Side-chain substitutions in a minibinder against leucyl/phenylalanyl-tRNA--protein transferase

A glutamate on a strand, charged among aromatic and sulfur-containing neighbours, distinguishes this site on bacterial leucyl/phenylalanyl-tRNA--protein transferase. A 94-residue minibinder meets the site with helices, a short strand and a loop. All structures and effects on binding described here come from a predictive model and its assessment of the interface, not from measurement.

Target sequence: MFELPDKHQGPGEPWFPDPQNADEEGLLSIGGSLAPNWLLHAYYNGIFPWYSQGQPILWWSPDPRMVVAPEQVHISKSMRQFMRKTSLKVTFNQDFSGVIANCQKSPRPDQDGTWITDAIKTAYTELHRLGRAVSVEVWDDQQLVGGLYGVDLKDKGVFCGESMFSKQSNASKLAFIALSRKLSQNKYRLIDCQMYTPHLESLGAYEISRAQFLTYLQ

Starting binder sequence: SVVEEIRKAVKEFEKELKEAGDDLEKIAEVIRKFAKKSKKLTKKFYEQYPGVADLIAEAEHAVLSFKGHPIELVYLSTLLDQGMIDVLLFSSAN

Predicted starting complex, target first:
């Protein structure tokens, strides 16, 4: 049965339906705002925005949810060899704008952007200014050659990945592994990988029920 | 072929989304339809071409979204239009 998500969201106080009421595909609601209070309320309830440029904001809480514990991130033999020899350097929070801009770029230069809208870029840059979104940078000397960004639910020990990019082999993988090591050192419980991809599965991520995922946010 | 199915699905999605305009109910219907289709086609593609996901993720100027299969399907369609998938598959066979 097709059912339209709740439409009473506005720019005022954030409100979402129970994330367990998301439809079969994970769509929960439409509209609202990308203001920091809306975004943070969403992430703390297992909800994230995803929508196309020029469309209204769509809010999602998928079932199943893809996750990995930081200490369980898989490092292949070839990746371990690469990491021993590489001169690439990893930093945190040094160039958030560079990281999200690279994640926004289309692989086709003549195409209108990626799935990261200008509004998303602006909103997550504001979250970064507030200390709630973080970036990981991979440098080849002074050139930014890879990275990722995400939302940091520090008090829950949950890091919600958003996007990553690579300009050379293994750069995004190095960023993800460096992140996982830092999160493990800080006793984070989970990396929220949101929806399945084979690449994240190869890094050790796996699917759990939405209900199980939400217990990490309680 | 799964390649042709992917191209058709993304083209239909983009057309239907444009036609929906600002009709919230139609937008939601188009997105749900695409999310269901993208889940199926993404799994079918990677079952037919095992190992390509890593090659795509590490390609020059690669971007990966944690938002999963709907964005992955559009990205695959873009790479197919650029001929990048054929190059990666040839390289992986060697």
């Amino acid at each position: 049965m097709f059912e339209l998500p709740d439409k009473h969201q506005g720019p005022g106080e954030p409100w979402f339906p129970d994330p367990q009421n998301a439809d079969e595909e994970g769509l929960l609601s439409i509209g609202g705002s990308l203001a920091p209070n809306w975004l943070l309320h969403a992430y703390y309830n297992g909800i994230f925005p995803w929508y196309s440029q020029g469309q209204p904001i769509l809010w999602w809480s998928p079932d199943p949810r893809m996750v990995v514990a930081p200490e369980q991130v898989h490092i292949s033999k070839s990746m371990r060899q690469f990491m021993r020899k590489t001169s690439l350097k990893v930093t945190f929070n040094q160039d958030f704008s560079g990281v999200i801009a690279n994640c926004q770029k289309s692989p086709r230069p003549d195409q209108d952007g990626t799935w990261i809208t200008d509004a998303i870029k602006t909103a997550y840059t504001e979250l970064h200014r507030l200390g709630r979104a973080v970036s990981v940078e991979v440098w080849d000397d002074q050139q930014l050659v890879g990275g990722l960004y995400g939302v940091d639910l520090k008090d829950k020990g949950v890091f919600c990945g958003e996007s990553m990019f690579s300009k050379q082999s293994n750069a995004s993988k190095l960023a993800f592994i460096a992140l996982s090591r830092k999160l493990s050192q800080n006793k984070y419980r989970l990396i929220d990988c949101q929806m399945y991809t084979p690449h994240l599965e190869s890094l050790g991520a796996y699917e759990i029920s939405r209900a199980q995922f939400l217990t990490y946010l309680q | 072929s799964v390649v042709e199915e992917i191209r058709k699905a993304v083209k239909e999605f983009e057309k239907e989304l444009k036609e929906a305009g600002d009709d919230l109910e139609k937008i939601a219907e188009v997105i749900r339809k695409f999310a269901k289709k993208s889940k199926k086609l993404t799994k079918k593609f990677y079952e037919q071409y095992p190992g390509v996901a890593d090659l795509i993720a590490e390609a020059e100027h690669a971007v990966l979204s944690f938002k999963g299969h709907p964005i992955e399907l559009v990205y695959l369609s873009t790479l197919l239009d650029q001929g990048m998938i054929d190059v990666l598959l040839f390289s992986s066979a060697n």

Each design derives from the working design, the best so far, which is initially the starting binder. Residues belong to the binder unless identified as the target's.

The first design has methionine in place of Leu24, a second-helix residue resting against target Ile30 and Pro56. Predicted affinity is essentially unchanged, and leucine stays. Methionine reaches the same partners, suggesting that either nonpolar chain covers this patch adequately.

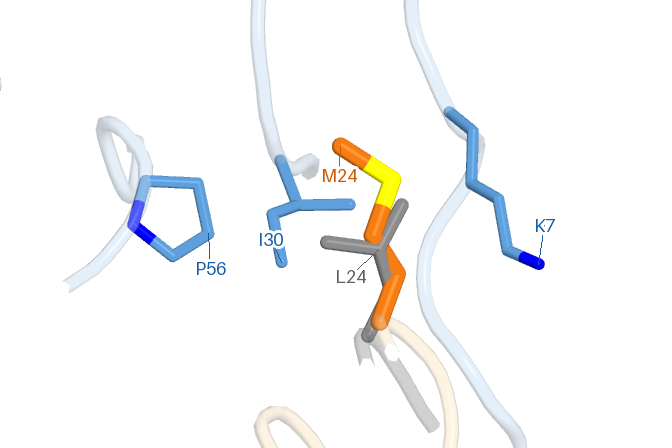
Methionine in place of Leu24 near target Ile30 and Pro56, with the old side chain gray, the new one orange and target residues blue. Only one of the repeated predictions is pictured each time, with dashes for its possible hydrogen bonds; a bond that most other predictions lack is treated as absent in the text.

Aspartate in place of Glu72 shortens a fourth-helix side chain that only grazes target Thr197. The design is equivalent by the score and is not adopted. Aspartate makes the same marginal contact, so the acid's length seems to matter little.

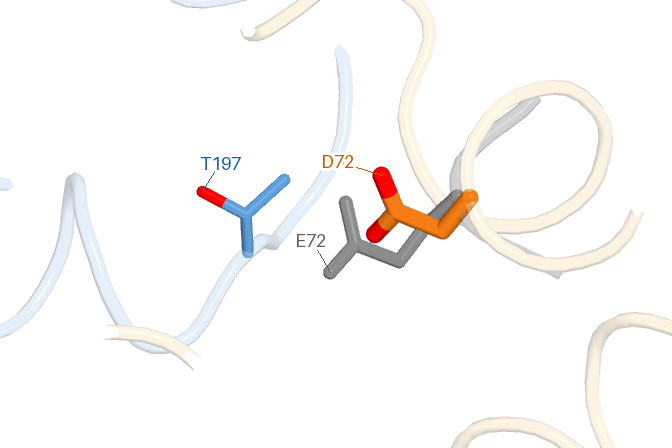
Aspartate in place of Glu72, beside target Thr197.

Tryptophan in place of Leu24, by target Ile30 and Pro56, is paired with methionine in place of Lys67. That loop lysine lies against target Phe48 and Trp50, hydrogen-bonds to target Gln194 and forms a salt bridge with target Glu162. The modelled interface holds level, and neither substitution is kept. Tryptophan adds target Gly31, while methionine retains only target Trp50. Either the lysine's polar contacts are dispensable or the larger ring offsets their loss.

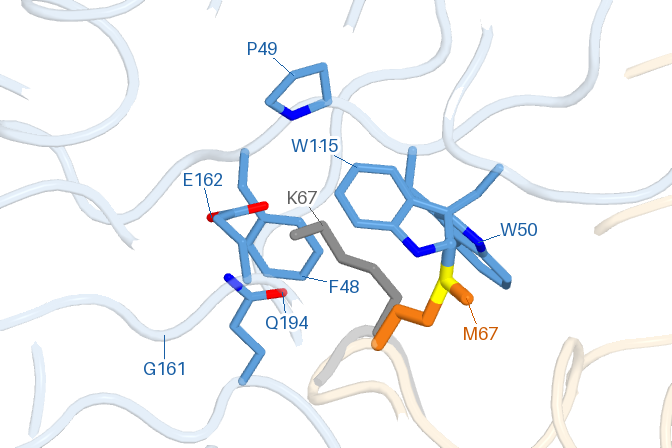
Methionine in place of Lys67, among target Phe48, Trp50, Glu162 and Gln194.

Another design has arginine in place of Phe66. This loop residue nestles among target residues including Met164, Phe176, Cys193 and Leu200, with backbone hydrogen bonds to target Glu162 and Met195. The substitution is expected to reduce affinity greatly and is discarded. The binder can no longer be placed reliably, plausibly because a largely nonpolar pocket cannot compensate for burying a charge.

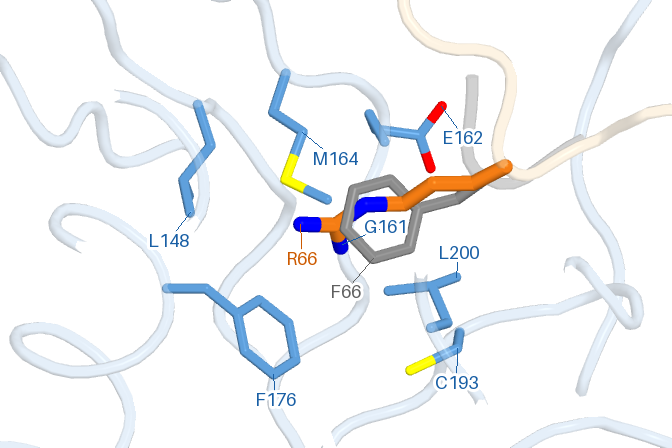
Arginine in place of Phe66, with target Met164, Phe176, Cys193 and Leu200.

Asparagine in place of Thr78's distant partner in this design, the strand residue His61, comes with alanine in place of Thr78. The histidine pairs its backbone with target Ser166, and the fourth-helix threonine touches target Pro107 and Arg108. The modelled interface improves, and this becomes the working design. Both new residues keep those contacts, while Glu58 gains target Lys173 and Pro70 loses target Met195. These shifts do not clearly explain the gain, and neither substitution can be credited alone.

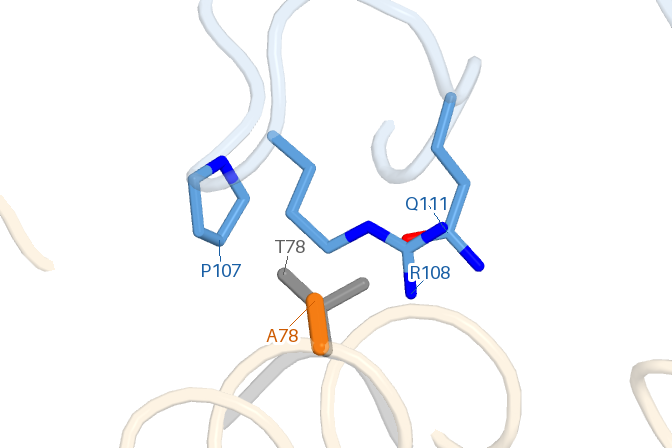
Alanine in place of Thr78, near target Pro107 and Arg108.

Next come arginine in place of Glu14, which hydrogen-bonds from the first helix to target Gln111, and glutamate in place of Val63, a strand residue against target Cys103 and Thr114. The pair is far inferior by the score and is dropped. Arginine only brushes target Asp112 and Gly113, and glutamate keeps just target Cys103. The lost hydrogen bond or the cost of partly burying an acid could be responsible.

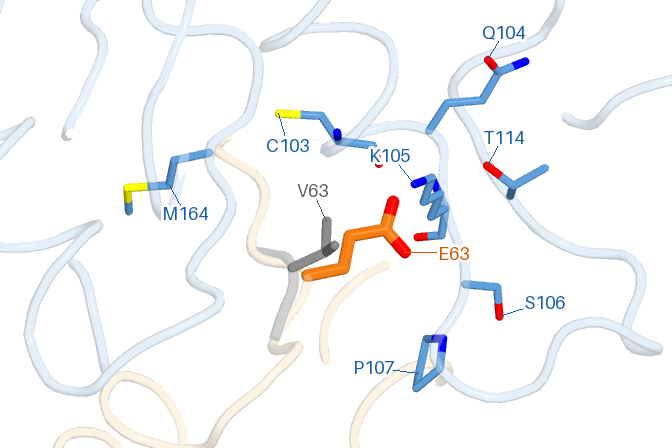
Glutamate in place of Val63, with target Cys103, Thr114 and Met164.

Serine in place of the pocket residue Phe66 is combined with asparagine in place of Asp81, the fourth helix's salt-bridge partner for target Arg108. The modelled interface deteriorates sharply, and the working design stands. No dependable binding arrangement emerges. Serine probably leaves the pocket unfilled, though neutralizing the aspartate may contribute.

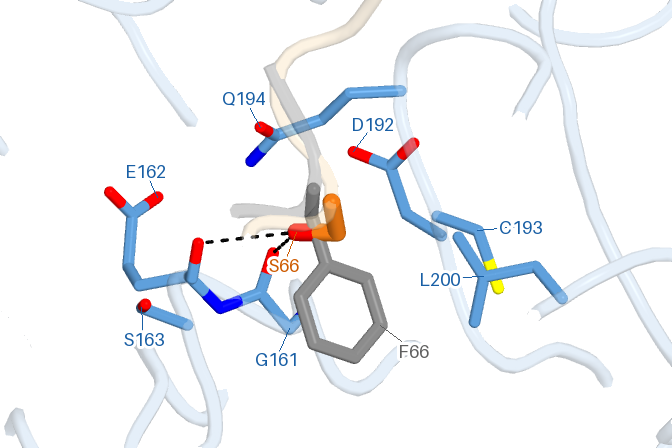
Serine in place of Phe66, with target Glu162, Cys193 and Leu200.

Tyrosine in place of Phe66 adds a hydroxyl to the ring in the pocket, while leucine in place of Tyr75 alters a fourth-helix contact with target Pro107. Predicted affinity falls steeply, and both are rejected. The model finds no convincing placement. The pocket may lack room or a partner for the hydroxyl, but its effect cannot be separated from the leucine's.

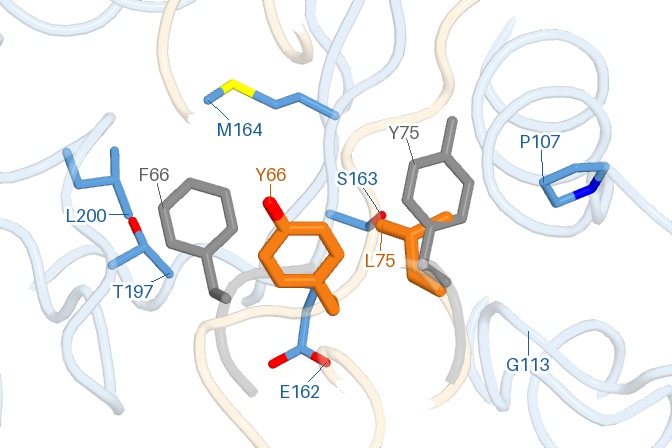
Tyrosine in place of Phe66 and leucine in place of Tyr75, laid onto the earlier design's pose, with target Pro107, Met164 and Leu200.

Phenylalanine in place of Leu17, a first-helix neighbour of target Gln55, accompanies proline in place of Asp54, which hydrogen-bonds to target His199 and Ser202. By the score this design is greatly inferior, and it is set aside. Phenylalanine still meets target Gln55, but proline makes no lasting contact. Lacking an amide hydrogen, proline may also disturb the third helix, where it sits.

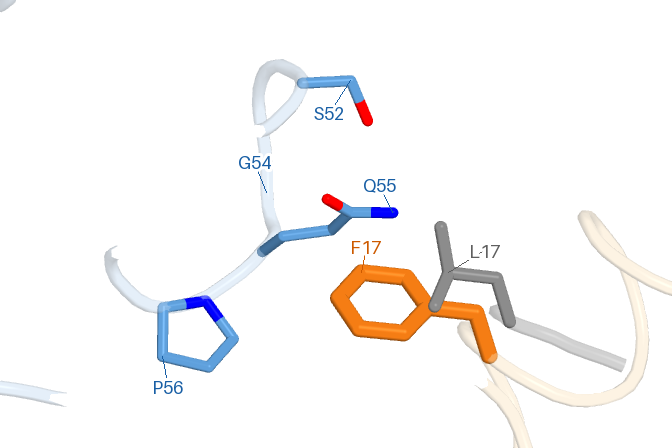
Phenylalanine in place of Leu17, near target Gln55 and Pro56.

Valine in place of Ala62 enlarges a strand residue whose backbone pairs with target Ser166. It is expected to reduce affinity, so alanine remains. The pairing survives and new contacts form elsewhere, but Asp54 and Ala57 both lose target His199, suggesting a displaced third helix.

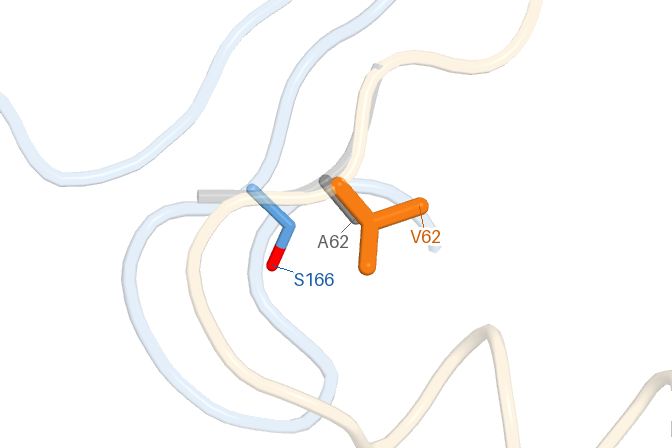
Valine in place of Ala62, beside target Ser166.

Leucine in place of Pro70 changes a fourth-helix residue lying against target Trp50. The result is superior by the score and becomes the working design. Leucine touches target Trp50, Trp60 and Met195, so its longer side chain probably fills this hydrophobic patch more completely.

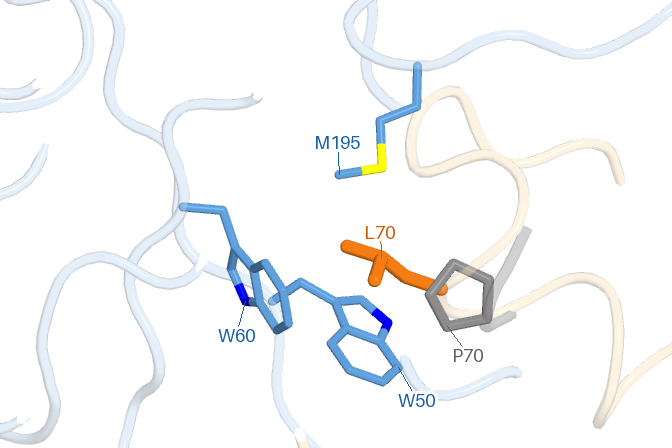
Leucine in place of Pro70, among target Trp50, Trp60 and Met195.

Threonine in place of Glu58 shortens a third-helix residue that touches target His199 and hydrogen-bonds to target Ser172 and the backbone of target Asn170. The modelled interface deteriorates, and glutamate is retained. Threonine offers only a backbone hydrogen bond to target Ser169, and Asp54 loses its bond to target His199. Shorter reach may loosen this edge of the interface.

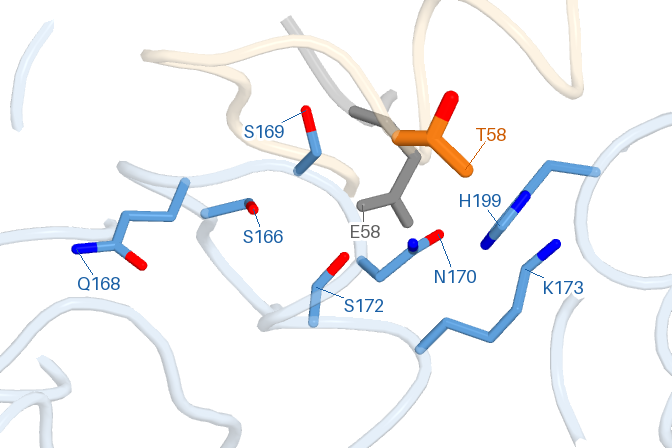
Threonine in place of Glu58, with target Ser169, Asn170, Ser172 and His199.

Methionine in place of Leu64 alters a strand residue that contacts target Met164, His199 and Leu200 and bonds through its backbone to target Ser163 and Met164. No appreciable change in affinity is expected, and leucine stays. Methionine reproduces all these contacts, consistent with its similar size and hydrophobicity.

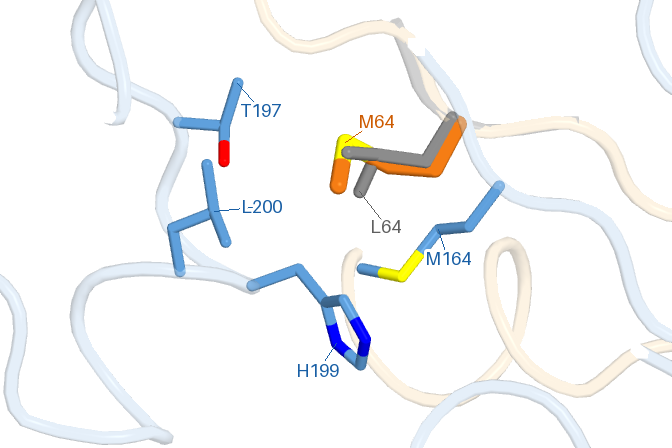
Methionine in place of Leu64, among target Met164, His199 and Leu200.

In the fourth helix, valine in place of Ile71, which touches target Trp115, joins asparagine in place of Gln82, which skims target Pro107, Arg108 and Pro109. Together they are expected to enhance affinity, and both enter the working design. Valine meets target Trp50 as well as Trp115, and asparagine hydrogen-bonds to the backbone of target Pro107. The shorter chains may seat the helix better, although their contributions are unresolved. Glu58 loses its hydrogen bonds, which therefore seem not to be essential.

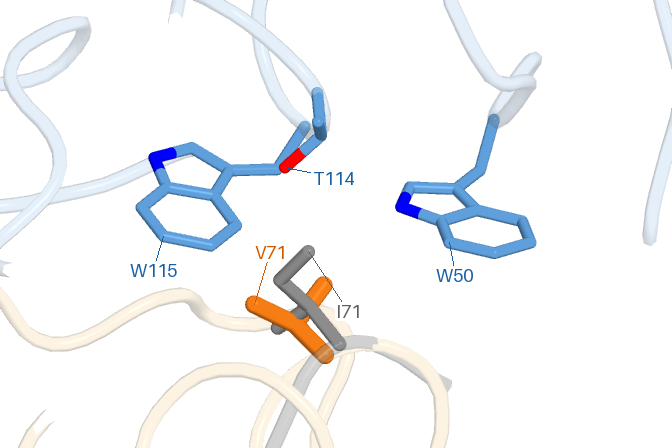
Valine in place of Ile71, near target Trp50 and Trp115.

Isoleucine in place of Tyr75 replaces a ring now resting on target Pro107 and Trp115. The two designs are comparable by the score, and tyrosine is kept. Isoleucine has no persistent target contact, implying that the ring adds little.

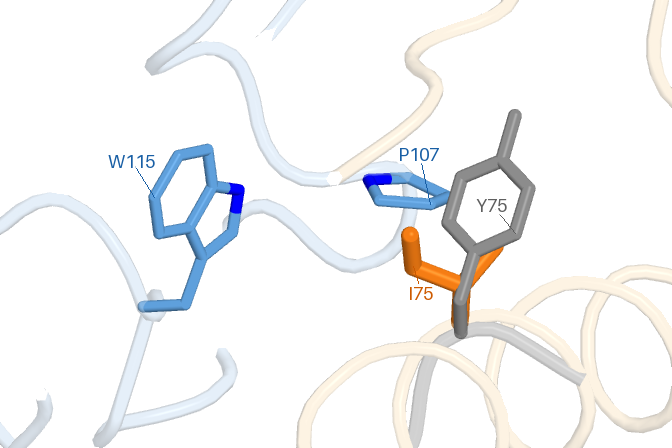
Isoleucine in place of Tyr75, with target Pro107 and Trp115.

Aspartate in place of Lys36, a second-helix residue that touches target Glu25 and bonds to it through the backbone, comes with phenylalanine in place of Glu72, now against target Thr197. The modelled interface deteriorates severely, and neither is adopted. Aspartate puts a negative charge near target Glu25, phenylalanine finds no stable partner, and third-helix contacts with target Pro198 and His199 are lost. Repulsion is a plausible cause, though the phenylalanine may share responsibility.

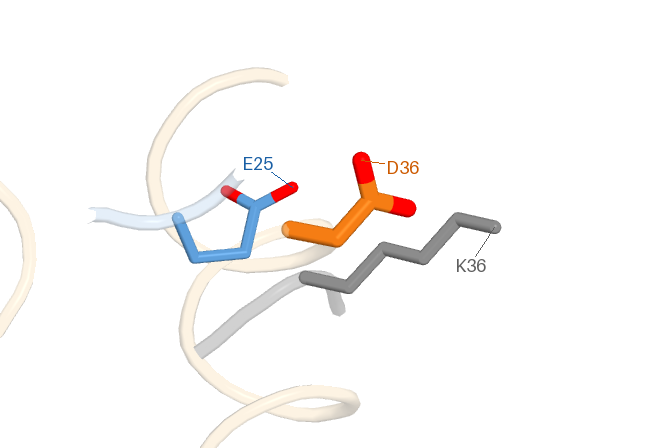
Aspartate in place of Lys36, beside target Glu25.

Valine in place of Ala62, the backbone partner of target Ser166, recurs on the present working design. Predicted affinity is about the same, and alanine stays. The pairing again persists and Asp54 again loses its bond to target His199, but Ala57 keeps its contact. Valine's cost apparently depends on its surroundings.

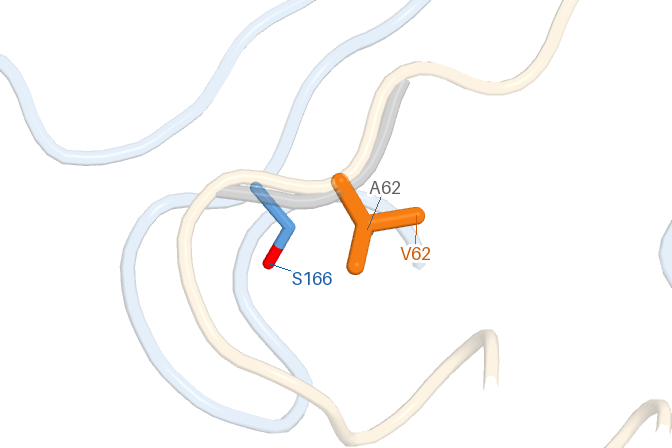
Valine in place of Ala62, with target Ser166.

The best design overall is far superior to the start by the score, and its interface is predicted with confidence. It carries asparagine in place of His61, alanine in place of Thr78, leucine in place of Pro70, valine in place of Ile71 and asparagine in place of Gln82.

Final binder sequence: SVVEEIRKAVKEFEKELKEAGDDLEKIAEVIRKFAKKSKKLTKKFYEQYPGVADLIAEAENAVLSFKGHLVELVYLSALLDNGMIDVLLFSSAN

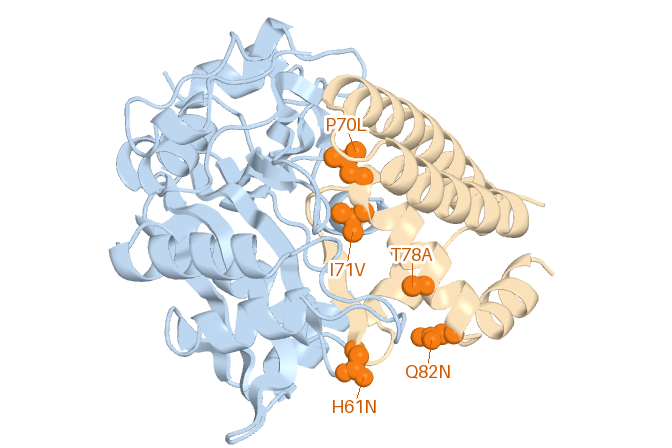
The whole final complex, with the target pale blue, the binder pale orange and side chains that differ from the start as orange spheres.

The predictions favor a binder that pairs its strand with target Met164 and Ser166 and sets Phe66 in the adjoining nonpolar pocket. They favor leucine at position 70 against target Trp50, Trp60 and Met195 and, as pairs, Asn61 with Ala78 and Val71 with Asn82. Positions 24 and 64 accept leucine or methionine, and position 75 needs no ring. Every replacement tried for Phe66 fares badly, though only arginine is tested alone. Threonine at 58 is disfavored, and valine at 62 offers nothing. On evidence from paired substitutions only, the predictions also discourage proline at 54, an acid at 63, and an acid at 36 facing target Glu25.